The target is ribonuclease P protein subunit p20.

Target sequence: MEGPSGAPPRKPKPHSDHILRKRQSQKPQFGKTVIYVNTKTPVKALLDRCSKLISEGEKEITIYCLGAAIQRGTLLALKVCEENVGFQIHTNTFTTELIDDLEPATDDADYAIQRRFNSALKIKVSKPDLL

Starting minibinder sequence: NKLSSKQLRAFLNILREVLPQNKEHKKISDNGGKFSKEEADNFEGFMKMFRDFLAEHDGPDKKELAEEAKKIEKEYKAAQ

Predicted starting complex, target first:
């Protein structure tokens, strides 16, 4: 009567047995000045959004980038600081858990959940209040 | 298009912060003692982007920046 000997599947074969469906990651923060970088939006468009917010008086922009988007988020932050005197970069790295649904693509495959960890970067671009 | 010395140094500092996080993921992950494929691809993308910007850099600190990047890359590969 002991439980099954097998552990849950960790890495099924997504190319042959399953169709991988990525769940949307949880967003740790909401706000007009919070920007989540993806791999498709042009950096120029994101920079224009940041510039508009700063021109409207915002003193802090928070940029979240996950995995492959980290390079784009980094470039965005650097350009914001170049275009806006007095703004500084502060970073915090963290781990995020990603969840994928593995939907059966064959009769002999079972639905599964894949959990994985990914690097994430939070970049604050802010102008100090001191003066 | 081109990055200043200040921007390139900020870029390096961000790279330095990513590596300790990847080392921590390795400790808690079940990836056979390796960085995940996504983490490895991300780091390689960072290194390529930095090298491309550095190649266009004309400042006197070009060699220093290249050595710092090479040091970070060496540490990353040793931790892999």
């Amino acid at each position: 009567m002991e439980g099954p000997s097998g552990a849950p599947p960790r890495k099924p074969k997504p190319h042959s047995d399953h169709i991988l469906r990525k769940r949307q990651s949880q967003k740790p923060q909401f706000g007009k000045t919070v920007i989540y970088v993806n791999t498709k939006t042009p950096v120029k468009a994101l920079l224009d959004r940041c510039s508009k917010l700063i021109s409207e008086g915002e003193k802090e922009i928070t940029i979240y980038c996950l995995g492959a988007a980290i390079q784009r988020g980094t470039l965005l932050a650097l350009k914001v600081c170049e275009e806006n005197v007095g703004f500084q970069i502060h970073t915090n790295t963290f781990t995020t858990e990603l969840i994928d649904d593995l939907e059966p693509a064959t009769d002999d495959a079972d639905y599964a959940i894949q959990r994985r960890f990914n690097s994430a970067l939070k970049i604050k671009v802010s102008k100090p209040d001191l003066l | 298009n081109k990055l200043s010395s200040k921007q390139l140094r900020a870029f390096l500092n961000i790279l330095r912060e990513v590596l300790p996080q990847n080392k921590e993921h390795k400790k808690i992950s079940d990836n056979g003692g390796k960085f995940s494929k996504e983490e490895a691809d991300n780091f390689e993308g960072f290194m390529k982007m930095f090298r491309d910007f550095l190649a266009e850099h004309d400042g006197p600190d070009k060699k220093e920046l290249a050595e710092e990047a090479k040091k970070i890359e060496k540490e990353y590969k040793a931790a892999q």

All structures here are computed rather than measured, so every effect on binding is a prediction.

## F46L

Is the F46L mutant predicted to be a stronger or weaker binder than the starting design?

Much stronger, and it becomes the parent for further mutations. On binder helix 2, phenylalanine packs against target I70, Q71 and T74, while leucine keeps the last two. On helix 1, binder Q7, A10 and F11 gain contacts, though I14 loses one. The smaller hydrophobic side chain may let that helix settle better.

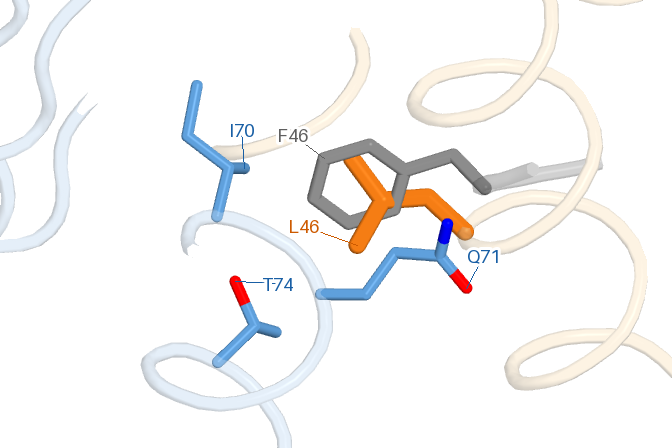
F46L beside target I70, Q71 and T74, with the old side chain gray, the new one orange and target residues blue. Dashes in these pictures mark polar contacts in a single prediction; the discussion ignores those that don't recur across predictions.

## M49Y

What is the predicted binding consequence of M49Y?

Greatly reduced binding, so the parent stays. The methionine on binder helix 2 rests against target L75, whereas the tyrosine mutant cannot be placed reliably on the target. A rigid ring may be too bulky where a flexible chain fits.

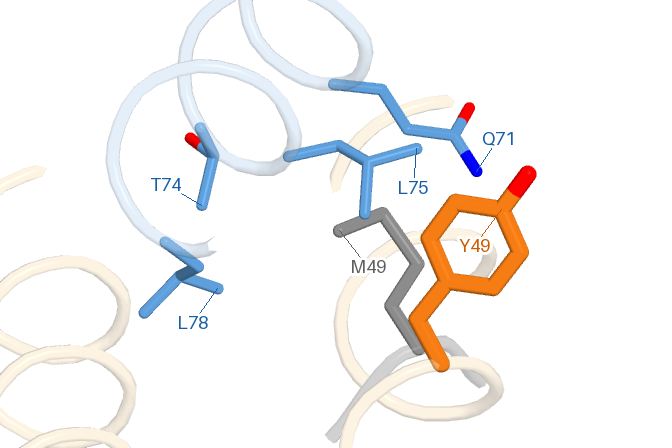
M49Y with target Q71, T74, L75 and L78.

## F11V

If only mutants with better predicted binding are worth keeping, does F11V qualify?

It doesn't; binding is about flat. Phenylalanine on binder helix 1 lies against target T74 and L78, which valine only grazes. New contacts, including binder I14 with target L121, may offset the lost packing.

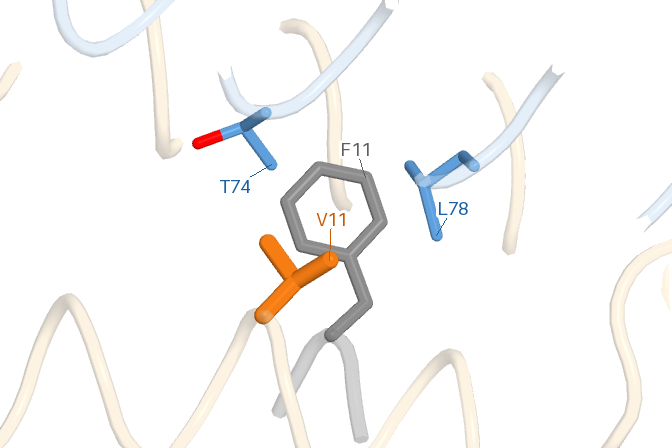
F11V with target T74 and L78.

## E17N

Would E17N make the modelled binding stronger or weaker?

Much weaker, and glutamate stays. On binder helix 1, it only brushes target strand residues T91, N92 and T93. Asparagine makes a backbone hydrogen bond with target T93, but the binder shifts, and its L3 and Q7 lose contact with target L78 and C81, respectively. The rearrangement may cost more than the bond provides.

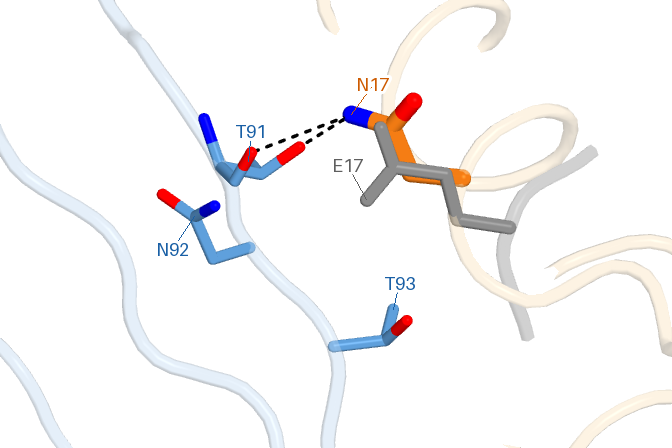
E17N with target T91, N92 and T93.

## L3V

How is L3V expected to affect binding?

Binding is essentially unaltered, and the parent stays. Leucine, in the binder's opening loop, reaches target L78, while the shorter valine finds no lasting partner. Binder F53 picks up contact with that same target leucine, perhaps compensating.

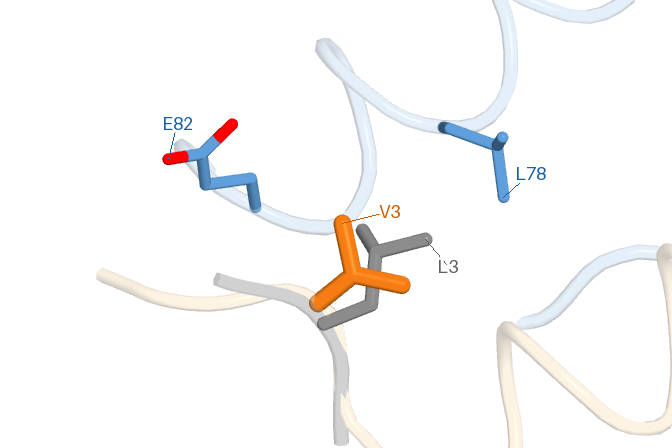
L3V with target L78 and E82.

## N22M

On a budget reserved for predicted improvements, does N22M qualify?

It qualifies; binding goes up, and this mutant becomes the parent. Asparagine on binder helix 1 hydrogen-bonds to target S119, whereas methionine has no consistent target contact. The binder repositions, bringing its Q7 against target E82 and its I14 against target T74 while other contacts lapse. The benefit appears indirect, since methionine's own contacts don't explain it.

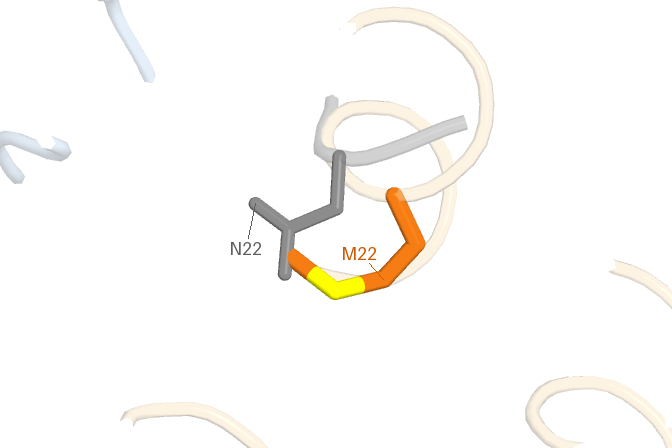
N22M, with the old binder laid onto the new pose and no target residue near enough to draw.

## E39D

With E39D, should we expect a stronger or weaker binder?

Stronger, and the mutation is carried forward. From binder helix 2, both acids pack against target N118 and S119 and hydrogen-bond to the serine's backbone and side chain. Aspartate is shorter and may hold that arrangement with less loss of flexibility. Elsewhere, binder H25 gains a hydrogen bond to target T95, while binder E17 loses its bonds to target T91.

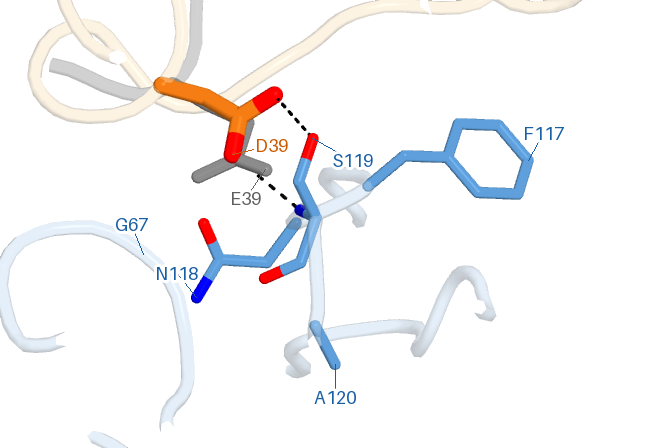
E39D with target G67, F117, N118, S119 and A120.

## E17L

What does E17L do to computed binding?

It leaves it about the same, so the parent stays. Glutamate skims target T91 and T93, while leucine packs against T91. Charge thus seems dispensable here, and the trouble with E17N may instead reflect asparagine's backbone bonding or its poorer fit in a helix.

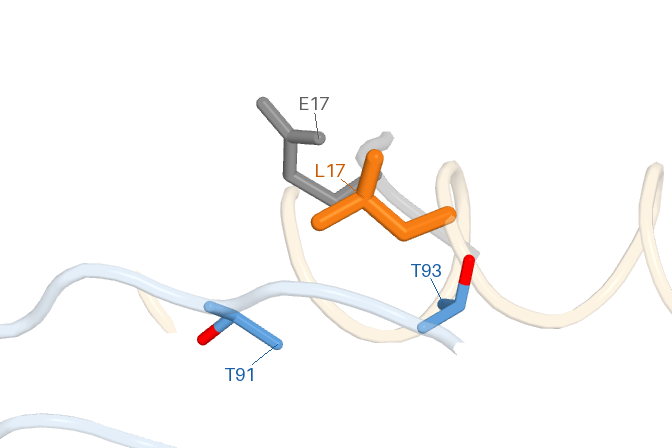
E17L with target T91 and T93.

## Q21N

Does Q21N earn a place if predicted binding has to improve?

It doesn't; binding falls sharply. Glutamine on binder helix 1 lies against target T93 and hydrogen-bonds to the backbone of target F94. Asparagine, one carbon shorter, keeps the packing but bonds to T93 instead. Reaching the strand's backbone seems to matter more than simply being polar.

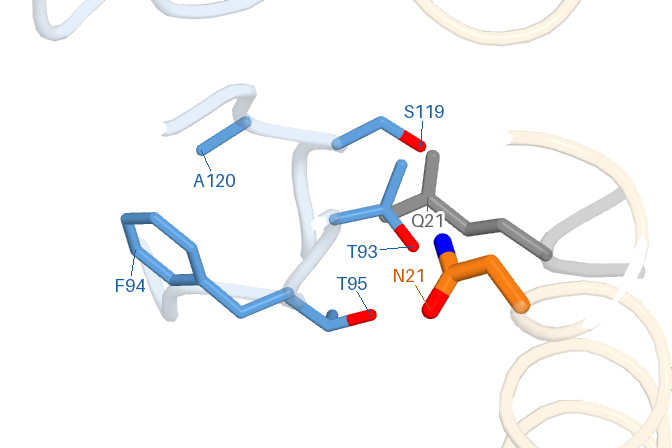
Q21N with target T93, F94, T95, S119 and A120.

## K34Q

Would you call K34Q a stronger or weaker binder in the model?

Neither; it is comparable to the parent, which stays. This binder loop residue forms a backbone-to-backbone hydrogen bond with target F117 before and after. Such a bond needs no particular side chain, which probably explains the tolerance.

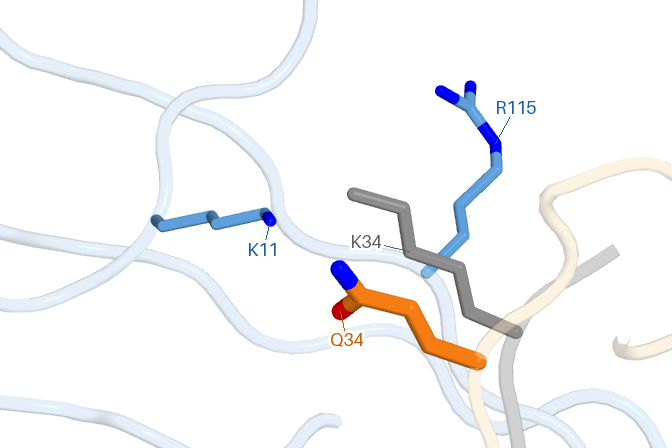
K34Q with target K11 and R115.

## Q21Y

How would you summarise the predicted effect of Q21Y?

Binding is much reduced, and glutamine stays. Tyrosine still touches target T93 but lacks the bond to the F94 backbone, and binder I28 and K34 lose their hold on target F117. Both replacements at position 21 give up the same hydrogen bond, which supports its importance.

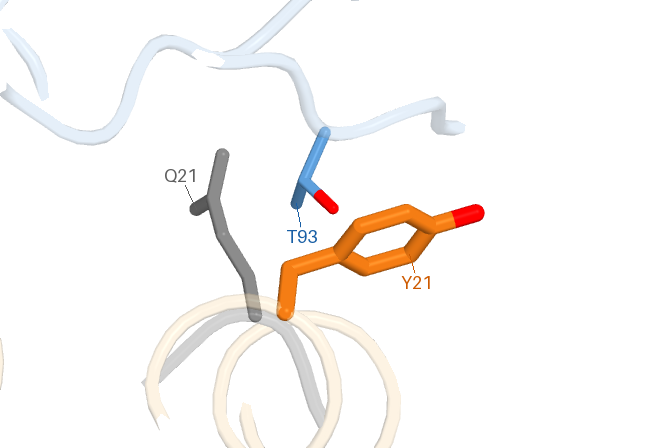
Q21Y with target T93, the old binder laid onto the new pose.

## N42L

Does N42L make the cut when only predicted gains count?

It doesn't; binding is roughly level. Asparagine on binder helix 2 bonds to the backbone of target G67 and touches target I70. Leucine cannot make that bond but packs more widely, against target I70, S119, A120 and L121. The pose moves and binder Q21 and H25 lose hydrogen bonds, so added packing may merely balance lost polar contacts.

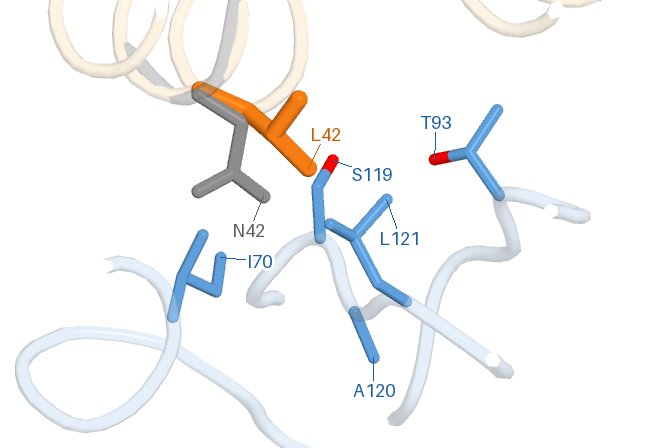
N42L with target I70, T93, S119, A120 and L121, the old binder laid onto the new pose.

## I14L

Is I14L expected to strengthen or weaken binding?

Neither, so the parent is kept. On binder helix 1, isoleucine contacts target T74 and I89, and leucine contacts target T74 and T91. Either hydrophobic shape seems able to bridge the target's helix and strand.

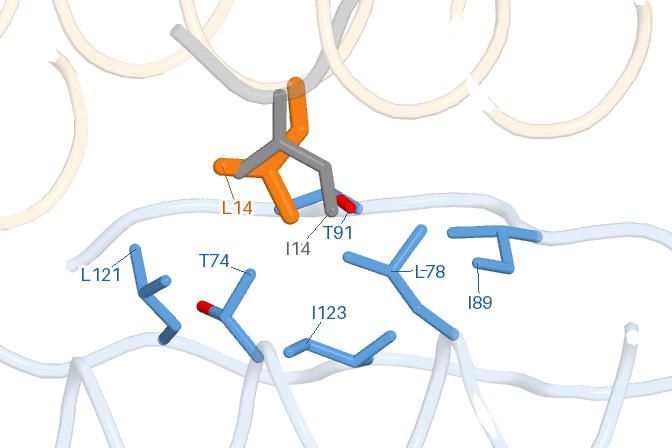
I14L with target T74, L78, I89, T91, L121 and I123.

## S36W

What follows for modelled binding from S36W?

Little change, and serine stays. In the binder's loop, it touches target R116, pairs backbones with target F117 and hydrogen-bonds to target N118. Tryptophan holds none of these contacts. The binder shifts and its I14 and E17 engage target T91, which may make up the difference.

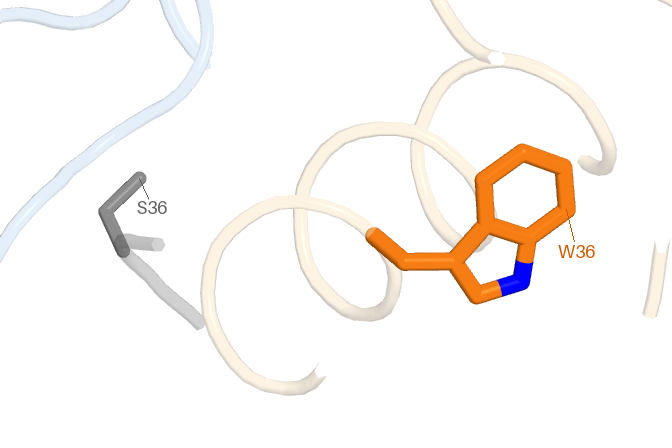
S36W, with the old binder laid onto the new pose and no target residue near enough to draw.

## A10Y

If I can only afford mutants predicted to bind better, is A10Y one?

No; binding is about flat. Alanine on binder helix 1 scarcely reaches target L78 and I89, while tyrosine packs against target C81, Q88 and I89. Binder I14 loses its contact with that isoleucine, so the ring may partly replace existing packing.

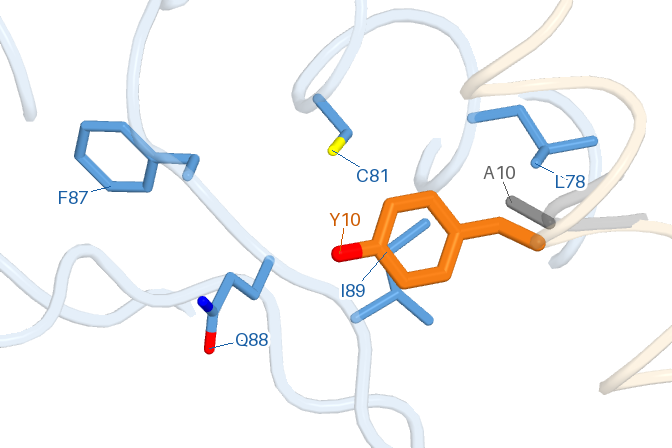
A10Y with target L78, C81, F87, Q88 and I89.

## E38V

Does E38V give a stronger or weaker predicted binder?

A far weaker one, so the parent stays. Glutamate on binder helix 2 touches target loop residue A68, and valine touches neighbouring G67. That small change doesn't explain the loss. Removing a negative charge near target R116 may contribute, as may valine's low preference for helices.

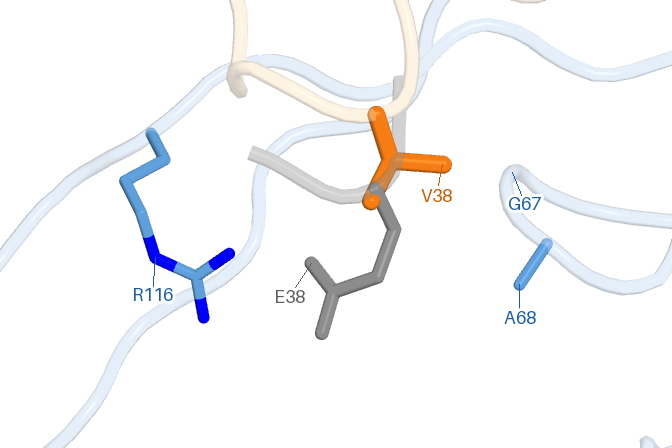
E38V with target G67, A68 and R116.

## N1E

What is the expected consequence of N1E for binding?

Essentially none, and it is not carried forward. The binder's first residue goes from glancing contact with target K79 to a salt bridge with it. A charge pair at a chain end may bring little because of mobility and competition from water.

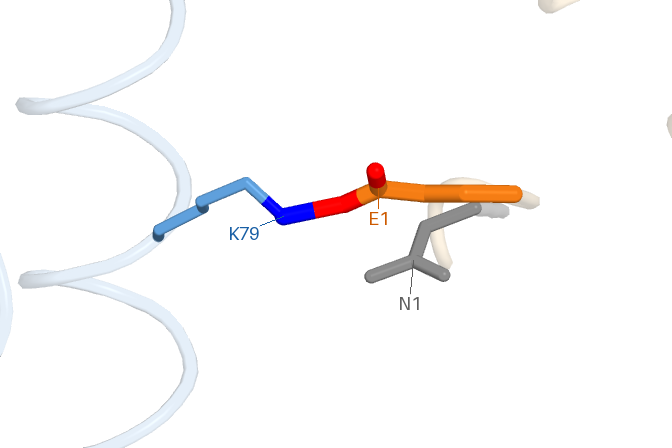
N1E with target K79.

## G33I

Does G33I qualify as a predicted improvement?

It doesn't; binding stays comparable. Glycine in the binder's loop lightly touches target F117, while isoleucine makes no stable contact. As the pose shifts, binder Q21 and H25 lose hydrogen bonds and binder I14 and E17 gain contacts with target T91, possibly an even trade.

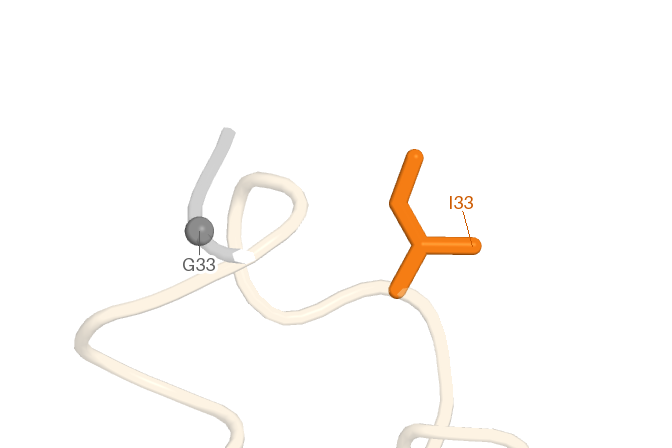
G33I, with the old binder laid onto the new pose and no target residue near enough to draw.

## The best design

Which mutant comes out on top?

F46L+N22M+E39D, which has a confidently modelled interface and is predicted to bind far better than the starting design.

Its sequence: NKLSSKQLRAFLNILREVLPQMKEHKKISDNGGKFSKEDADNFEGLMKMFRDFLAEHDGPDKKELAEEAKKIEKEYKAAQ

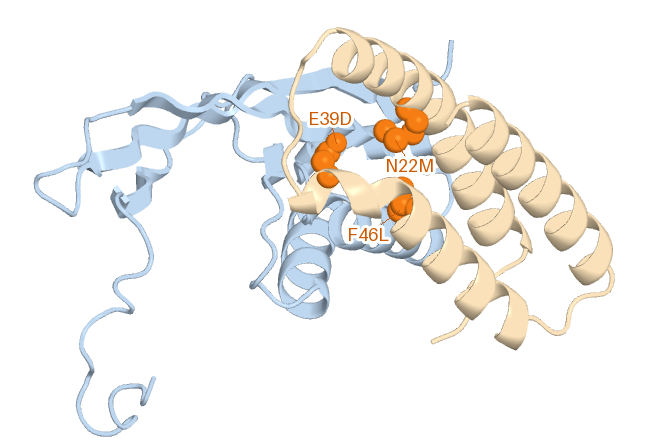
The whole final complex, with the target pale blue, the binder pale orange and side chains that differ from the start as orange spheres.

What does this target want from a binder?

The predictions favor hydrophobic side chains along the target helix bearing I70, T74, L75 and L78, supplied by binder F11, I14, L46, M49 and F53. Size matters most at 46, where leucine beats phenylalanine, and at 49, where methionine beats tyrosine. Position 11 accepts valine and position 14 leucine.

Along the target's strands, they favor polar groups of suitable length: binder Q21 reaching the backbone of target F94, and binder D39 bonding to target S119. Binder H25 adds hydrogen bonds, and the binder's loop pairs backbones with target F117. Methionine is preferred to asparagine at binder position 22, and glutamate to valine at 38, though the contacts leave the reasons uncertain.

The predictions argue against tyrosine at binder positions 21 and 49, asparagine at 17 and 21, and valine at 38. Extra packing at 10 or 42, or a salt bridge at the binder's first residue, brings no clear predicted gain.